User: The target is a lipocalin-like domain-containing protein from Chitinophagaceae.

Target sequence: MKHTFPFLLAALLLLAITSCSKSDDERGASTAVATSLRSGTWRVTTYSDNGADETTDFNSFTFIFTNSGTVTATNSILTANGTWSTGIDDSKHKLNLNFSSPAFFSEISEDWEIVSQSSTQVSLRHVSGGSGEIDLLVFQKN

Starting minibinder: MDIREEIRELKKELKRLSEIAKRGSPEVRRILMAQIRYLKKMIKKVKSGKHLDDPERKKLRERIKEFKEYLKMIKAAMKEFKKMKKRRKRRKKR

Predicted starting complex, target first:
């Protein structure tokens, strides 16, 4: 009786662990973000530079993320072209953005840590090396 | 070019951008104000007494070049926007 009960409990725990870990680990935050971003168009609803709200610099742009790893940000005046990718770096899920122009788009051209995501929102954080300054960037699906 | 001369060039472009912003549409003004804010941050870092070594000085020169090219793009976009407004006025008169 005592020996049979421990084996049953151990087998149930192993099955539960195996089932959960395979599905959720493969679909981590960076994979979910990549899937969401490829659908529809997006806008910036928050940009904060070390606590300073600078959302108006970016909230007039419509962002389109393509399957090929390009991103465009377009408004009535100009289009900014860049690249994007997702992945894991230093055990953190990342969204990498890289815009070559205009110059102020270098502010969002960072390796962003994914803080939270859904099918309609991606919340990002960047911590500057050396200074420790914290930047925030939120994309919202249109 | 010396770093002090590059800061003078940057301030000159800020004044030019500010004048263009006063005459622009709300959308043009928003874009130019974003660029001006970014330039002010770069000038502030230099003025704060942080030493600029050769790599950081090279980066600042590249940013100045970018702003000059960006100004060309903004001026071209404003010219095309004014051109489209003239075409719409002509259609309304008919």
């Amino acid at each position: 009786m005592k020996h049979t009960f421990p084996f049953l409990l151990a087998a149930l725990l192993l099955l539960a662990i195996t089932s959960c870990s395979k599905s959720d680990d493969e679909r981590g935050a960076s994979t979910a973000v990549a899937t969401s971003l490829r659908s529809g168009t997006w806008r910036v609803t928050t940009y904060s530079d070390n606590g300073a709200d600078e959302t108006t610099d970016f909230n007039s742009f419509t962002f389109i993320f393509t399957n090929s790893g390009t991103v465009t940000a377009t408004n009535s005046i100009l289009t900014a072209n860049g690249t994007w990718s997702t992945g894991i770096d230093d055990s953190k899920h990342k969204l990498n953005l890289n815009f070559s122009s205009p110059a102020f788009f270098s502010e969002i051209s960072e390796d962003w840590e994914i803080v939270s995501q859904s099918s309609t929102q991606v919340s990002l954080r960047h911590v500057s090396g050396g200074s420790g300054e914290i930047d925030l960037l939120v994309f919202q699906k249109n | 070019m010396d770093i002090r001369e590059e800061i003078r060039e940057l301030k000159k472009e800020l004044k030019r951008l500010s004048e263009i912003a006063k005459r622009g549409s709300p959308e043009v003004r928003r874009i130019l104000m974003a660029q001006i804010r970014y330039l002010k941050k770069m000038i502030k870092k230099v003025k704060s007494g942080k030493h600029l070594d050769d790599p950081e000085r090279k980066k600042l020169r590249e940013r100045i070049k970018e702003f000059k090219e960006y100004l060309k793009m903004i001026k071209a976009a404003m010219k095309e926007f004014k051109k489209m407004k003239k075409r719409r006025k002509r259609r309304k008169k008919r």

Model: All structures and outcomes here are computed predictions, untested by experiment.

User: What happens with glutamine in place of Arg30 and phenylalanine in place of Tyr38 in the binder?

Model: Little change is predicted, so the starting design remains the reference. Arg30 rests against target Thr56, which Gln30 only grazes. Phe38 keeps tyrosine's contacts with target Ala103, Phe104 and Glu107, suggesting the hydroxyl is dispensable.

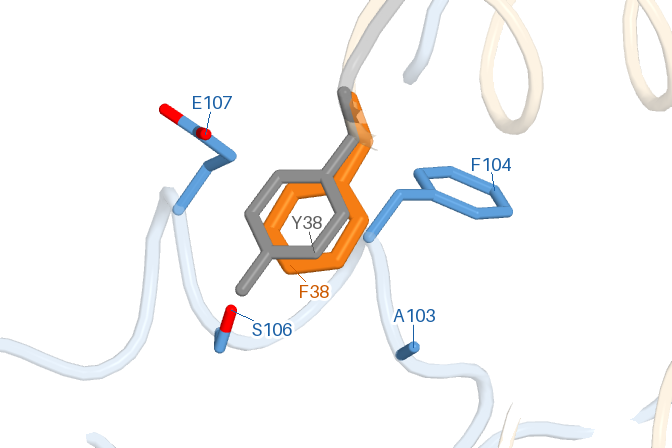
Phenylalanine (orange) in place of Tyr38 (gray), with target Ala103, Phe104 and Glu107 (blue). Here and below, any dashes link polar atoms that lie close in one sampled model; only those that persist from model to model count as bonds in the text.

User: And asparagine in place of Arg30, methionine in place of Arg37 and tryptophan in place of Tyr38?

Model: A large predicted loss, with no reliable placement on the target. Methionine cannot reproduce Arg37's salt bridge to target Asp57, and tryptophan may be too bulky, but the causes cannot be separated.

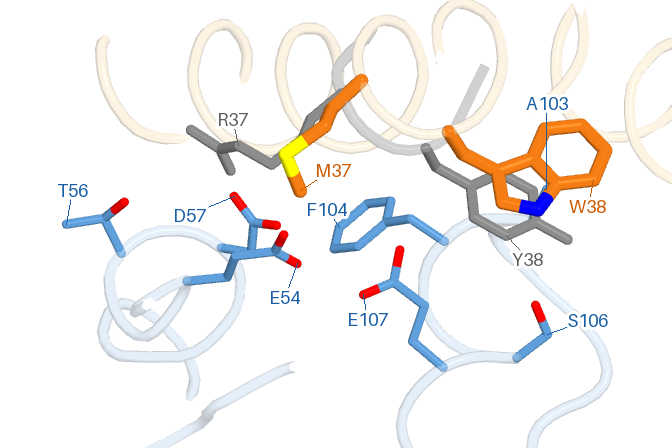
Tryptophan in place of Tyr38 and methionine in place of Arg37, overlaid on the earlier pose near target Asp57 and Phe104.

User: Tryptophan in place of Glu27, lysine in place of Arg37 and valine in place of Glu66?

Model: These are expected to hurt badly, leaving the docking uncertain. Tryptophan might crowd target Ile77, where Glu27 sits, while lysine keeps Arg37's charge but may pair less well with target Asp57.

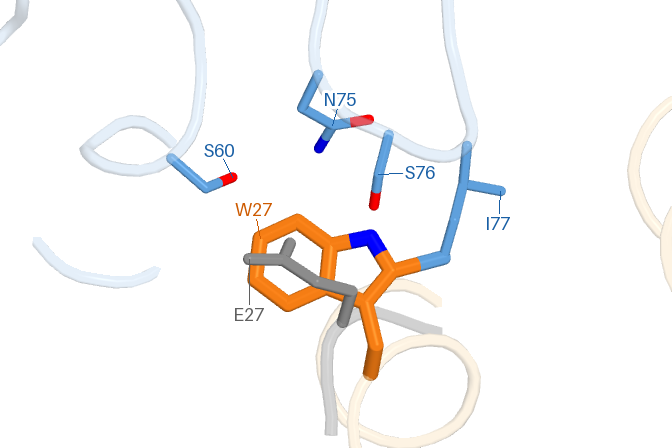
Tryptophan in place of Glu27, with target Ser76 and Ile77.

User: What about histidine in place of both Arg37 and Arg63?

Model: The prediction is about level, and the reference stays. His37 trades the salt bridge to target Asp57 for a hydrogen bond, which may compensate. Position 63 gives up only a glancing contact with target Ser106.

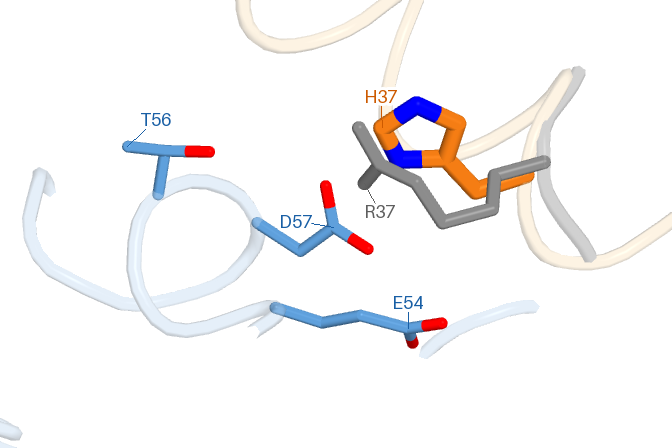
Histidine in place of Arg37, with target Glu54 and Asp57.

User: Valine in place of Leu14, phenylalanine in place of Tyr38 and glutamate in place of Tyr70?

Model: This step is a predicted gain and becomes the reference. On the binder's third helix, Tyr70 lies against target Leu78 and Pro102; Glu70 keeps the proline contact and hydrogen-bonds to target Ser101. That bond plausibly contributes, since Phe38 retains its partners and Val14 lies outside the interface, though no substitution is isolated.

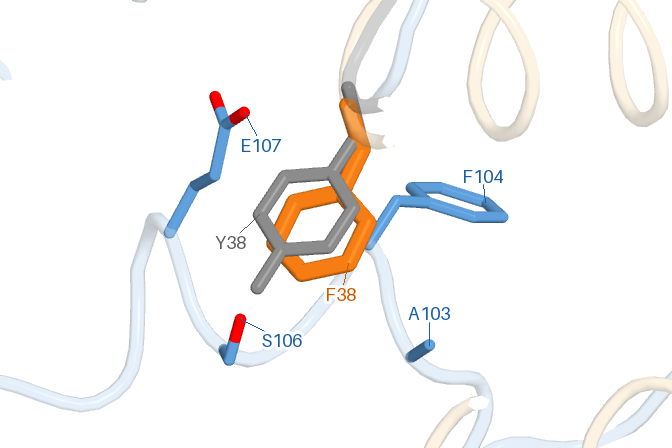
Phenylalanine in place of Tyr38, with target Ala103, Phe104 and Glu107.

User: Glutamine in place of Lys41 and lysine in place of Glu66?

Model: The predicted loss is large, and no dependable pose emerges. Lys41 forms salt bridges with target Asp49, Glu54 and Glu107, whereas Glu66 is peripheral. Removing the positive charge from that acidic cluster is the likelier cause.

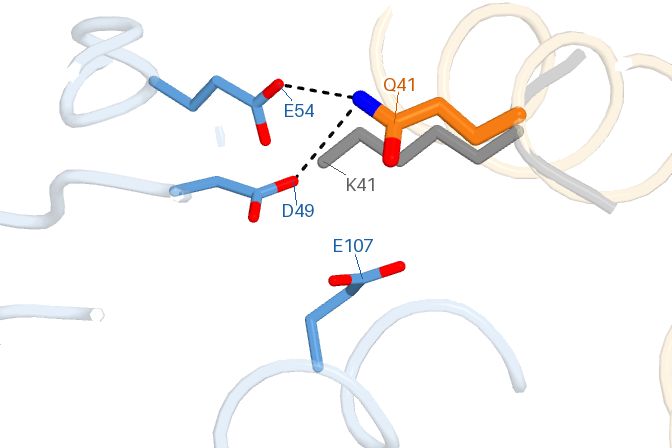
Glutamine in place of Lys41, with target Asp49, Glu54 and Glu107.

User: Serine in place of Glu27, alanine in place of Ile31 and aspartate in place of Ile74?

Model: They are expected to hurt. The binder shifts, Ala31 misses Ile31's contacts with target Phe61 and Phe104, and positions 27 and 74 loosen or lose their hold on target Ile77. This hydrophobic patch probably needs fuller coverage.

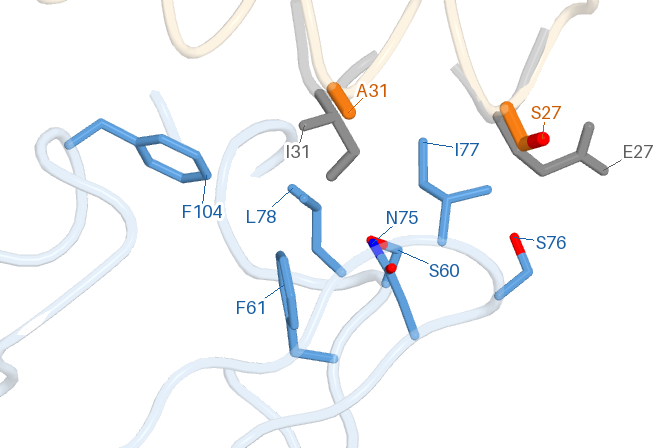
Alanine in place of Ile31 and serine in place of Glu27, with target Phe61, Ile77 and Phe104.

User: Glutamine in place of Arg30 and lysine in place of Phe67?

Model: The pair is expected to help and is carried forward. Gln30 keeps the hydrogen bond to target Asn59 and adds one to the backbone of target Thr56, perhaps outweighing the loss of Phe67's contact with target Pro102. Gln30 lacks these bonds in the first step, so context seems to matter.

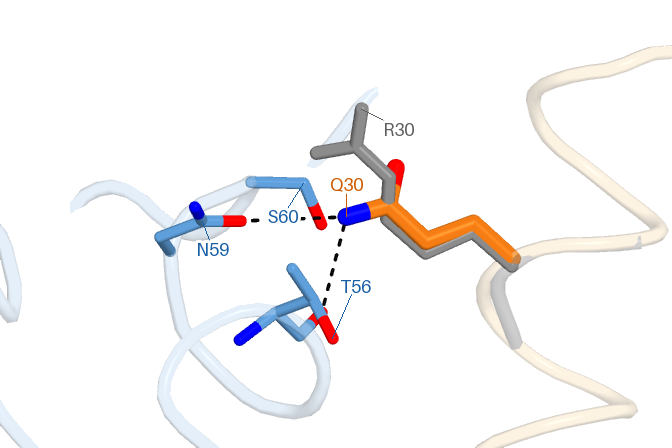
Glutamine in place of Arg30, with target Thr56 and Asn59.

User: Leucine in place of Ile31, proline in place of Lys41 and methionine in place of Glu56?

Model: A large loss is predicted, with the binder's position unresolved. Proline removes Lys41's charge and may distort the second helix, obscuring what the other substitutions do.

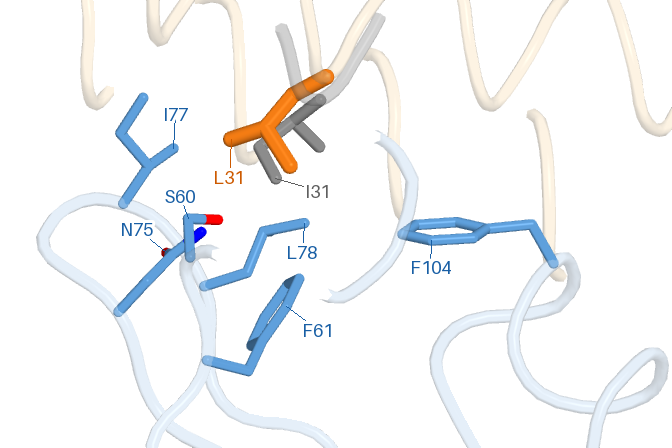
Leucine in place of Ile31, with target Phe61, Ile77 and Phe104.

User: Isoleucine in place of Lys67 and glycine in place of Arg90?

Model: A predicted gain makes this the reference. Lys67 has no stable partner, while Ile67 settles against target Ala103, a plausible nonpolar match. Binder Ile31 and Phe81 also pick up target Leu78 and Ile77, respectively. Position 90 stays off the interface.

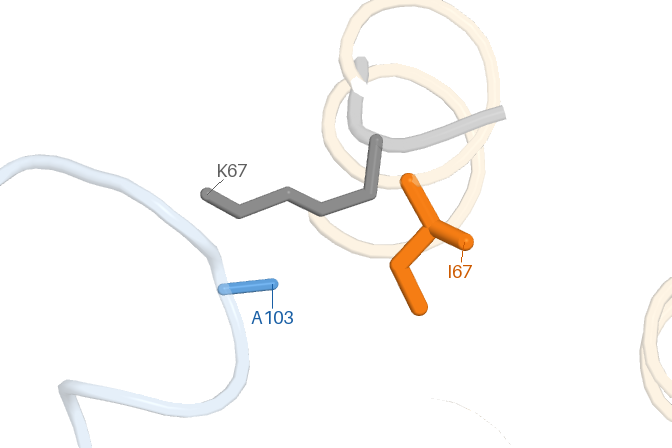
Isoleucine in place of Lys67 near target Ala103, with the old binder overlaid on the new pose.

User: Alanine in place of Leu17, leucine in place of Arg63 and glutamate in place of Phe81?

Model: These are expected to help, and all join the reference. Arg63 only brushes target Ala103, but Leu63 packs against it, possibly extending the nonpolar surface beside binder Ile67. Glu81 gives up most of Phe81's contact with target Ile77, and position 17 has no lasting contact either way.

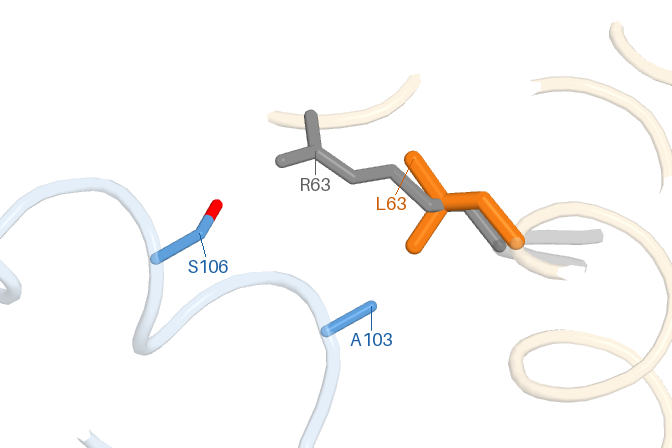
Leucine in place of Arg63, with target Ala103 and Ser106.

User: Histidine in place of Glu27, asparagine in place of Gln30 and histidine in place of Arg37?

Model: That is a predicted loss. Asn30 lacks glutamine's hydrogen bonds to target Thr56 and Asn59, probably because it is shorter. His27 still meets target Ile77, and His37 again swaps the salt bridge for a hydrogen bond, a trade tolerated earlier.

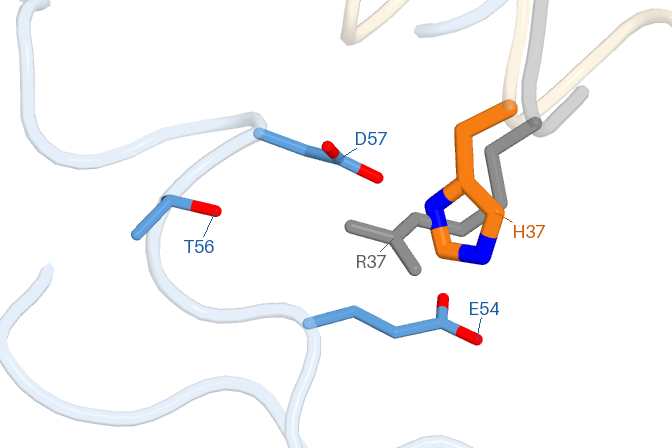
Histidine in place of Arg37, with target Glu54 and Asp57.

User: Aspartate in place of Arg37, arginine in place of Lys41 and arginine in place of Glu70?

Model: This step is expected to hurt greatly and yields no trustworthy pose. Asp37 would face target Glu54 and Asp57, likely causing repulsion. The arginines might also disturb the bonds made by Lys41 and Glu70.

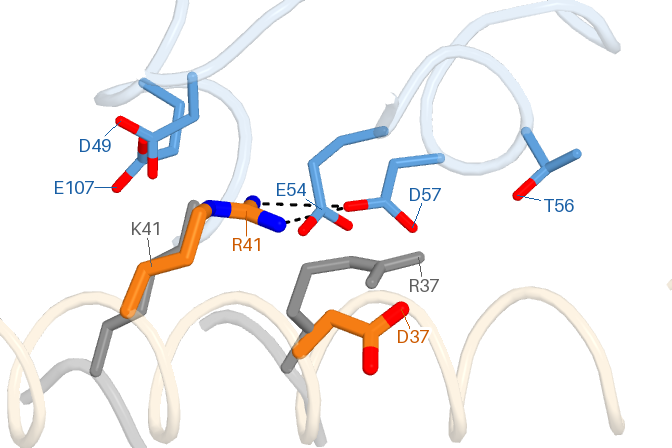
Arginine in place of Lys41 and aspartate in place of Arg37, with target Asp49, Glu54, Asp57 and Glu107.

User: Serine in place of Asp2 and glutamate in place of Ala76?

Model: The predicted effect is neutral, so neither is kept. Neither position engages the target steadily, before or after.

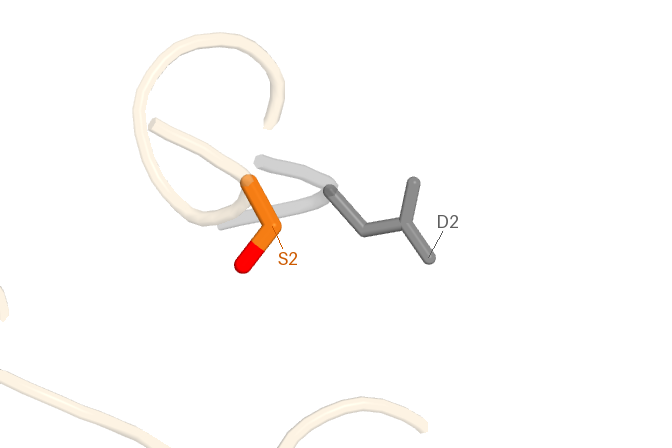
Serine in place of Asp2, with no target residue close enough to draw.

User: Isoleucine in place of Val28, and tyrosine in place of both Gln30 and Ile31?

Model: Together they bring a large predicted loss. Tyr30 forfeits glutamine's hydrogen bonds, and Ile28 only skims target Ile77. Tyr31 exchanges target Phe61 and Ile77 for Pro102 and Phe104, suggesting the ring fits isoleucine's niche poorly.

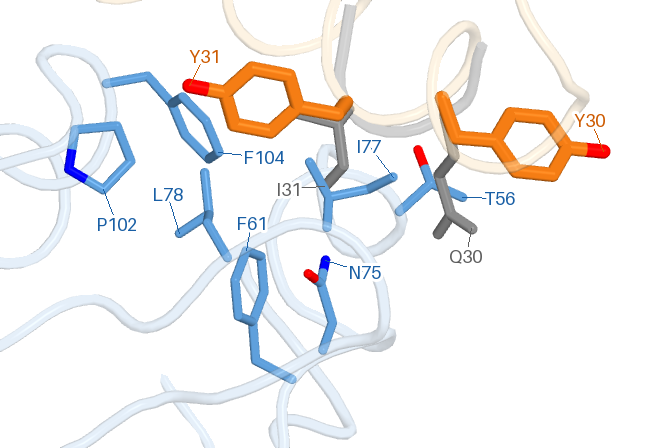
Tyrosine in place of both Ile31 and Gln30, with target Thr56, Phe61 and Ile77.

User: Valine in place of Ala34, leucine in place of Glu70 and glutamate in place of Ala77?

Model: A loss is predicted. Val34 retains target Asp57 and Phe104 as neighbours. In the reference, Glu70 hydrogen-bonds to the backbone of target Ala103, which leucine's side chain cannot do. That may explain why binder Gln30, Arg37 and Ile67 also shed contacts, though valine's bulk could contribute.

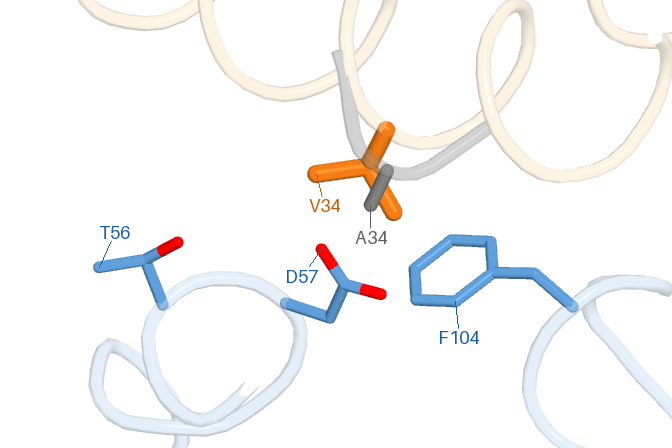
Valine in place of Ala34, with target Asp57 and Phe104.

User: Tyrosine in place of Ile31 and threonine in place of Phe38?

Model: They are expected to hurt substantially. Tyr31 again misses target Phe61, despite gaining other neighbours. Thr38 keeps target Phe104 but loses Ala103 and Glu107, presumably lacking the ring's reach.

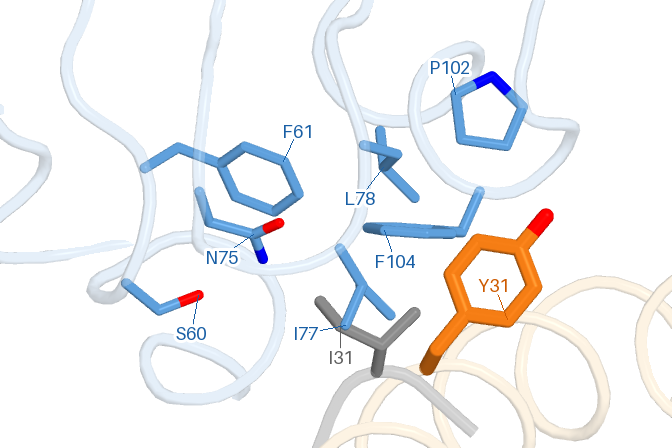
Tyrosine in place of Ile31, with target Phe61, Ile77 and Phe104.

User: Histidine in place of Lys41 and valine in place of Glu70?

Model: The result is a large predicted loss. Lysine's salt bridges give way to hydrogen bonds with target Glu54 and Glu107, and mostly neutral histidine probably offsets their charge poorly. Val70 also loses glutamate's contacts with target Pro102 and Ala103, so both may matter.

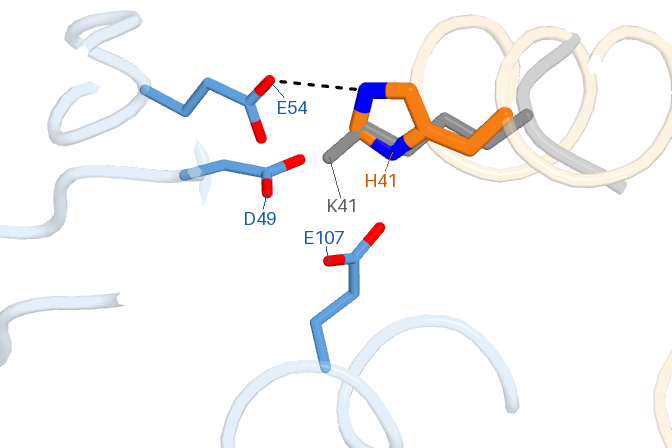
Histidine in place of Lys41, with target Asp49, Glu54 and Glu107.

User: Which design fares best overall?

Model: The reference from the eleventh step, a large predicted gain over the start, with a confidently modelled interface. It carries Val14, Ala17, Gln30, Phe38, Leu63, Ile67, Glu70, Glu81 and Gly90.

Its sequence: MDIREEIRELKKEVKRASEIAKRGSPEVRQILMAQIRFLKKMIKKVKSGKHLDDPERKKLRELIKEIKEELKMIKAAMKEEKKMKKRRKGRKKR

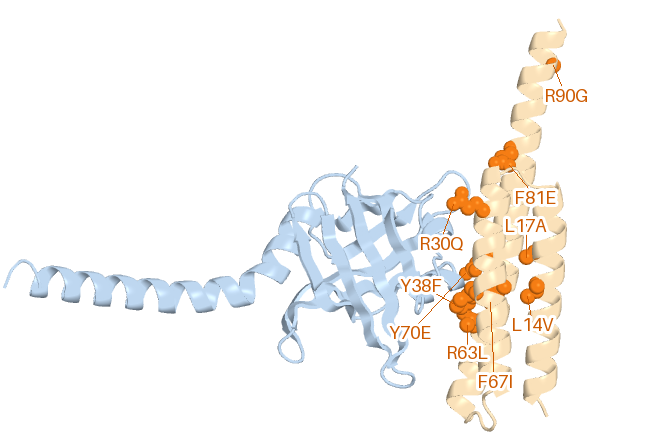
The final complex, with the target pale blue, the binder pale orange and side chains changed from the start as orange spheres.

User: What does this target want from a binder?

Model: On the binder's second helix, the predictions favor Lys41 facing target Asp49, Glu54 and Glu107, and Arg37 pairing with target Asp57. Gln30 supplies hydrogen bonds to target Thr56 and Asn59. Aliphatic Val28 and Ile31 cover the patch around target Ile77, while small Ala34 and aromatic Phe38 meet target Phe104.

On the third helix, they favor nonpolar Leu63 and Ile67 against target Ala103, Glu70 bonding to that residue's backbone, and Ile74 against target Ile77.

They disfavor uncharged residues at binder position 41, an acid at 37, alanine or tyrosine at 31, a shorter amide at 30, and aliphatic residues at 70. Because the substitutions come in groups, each preference remains an inference.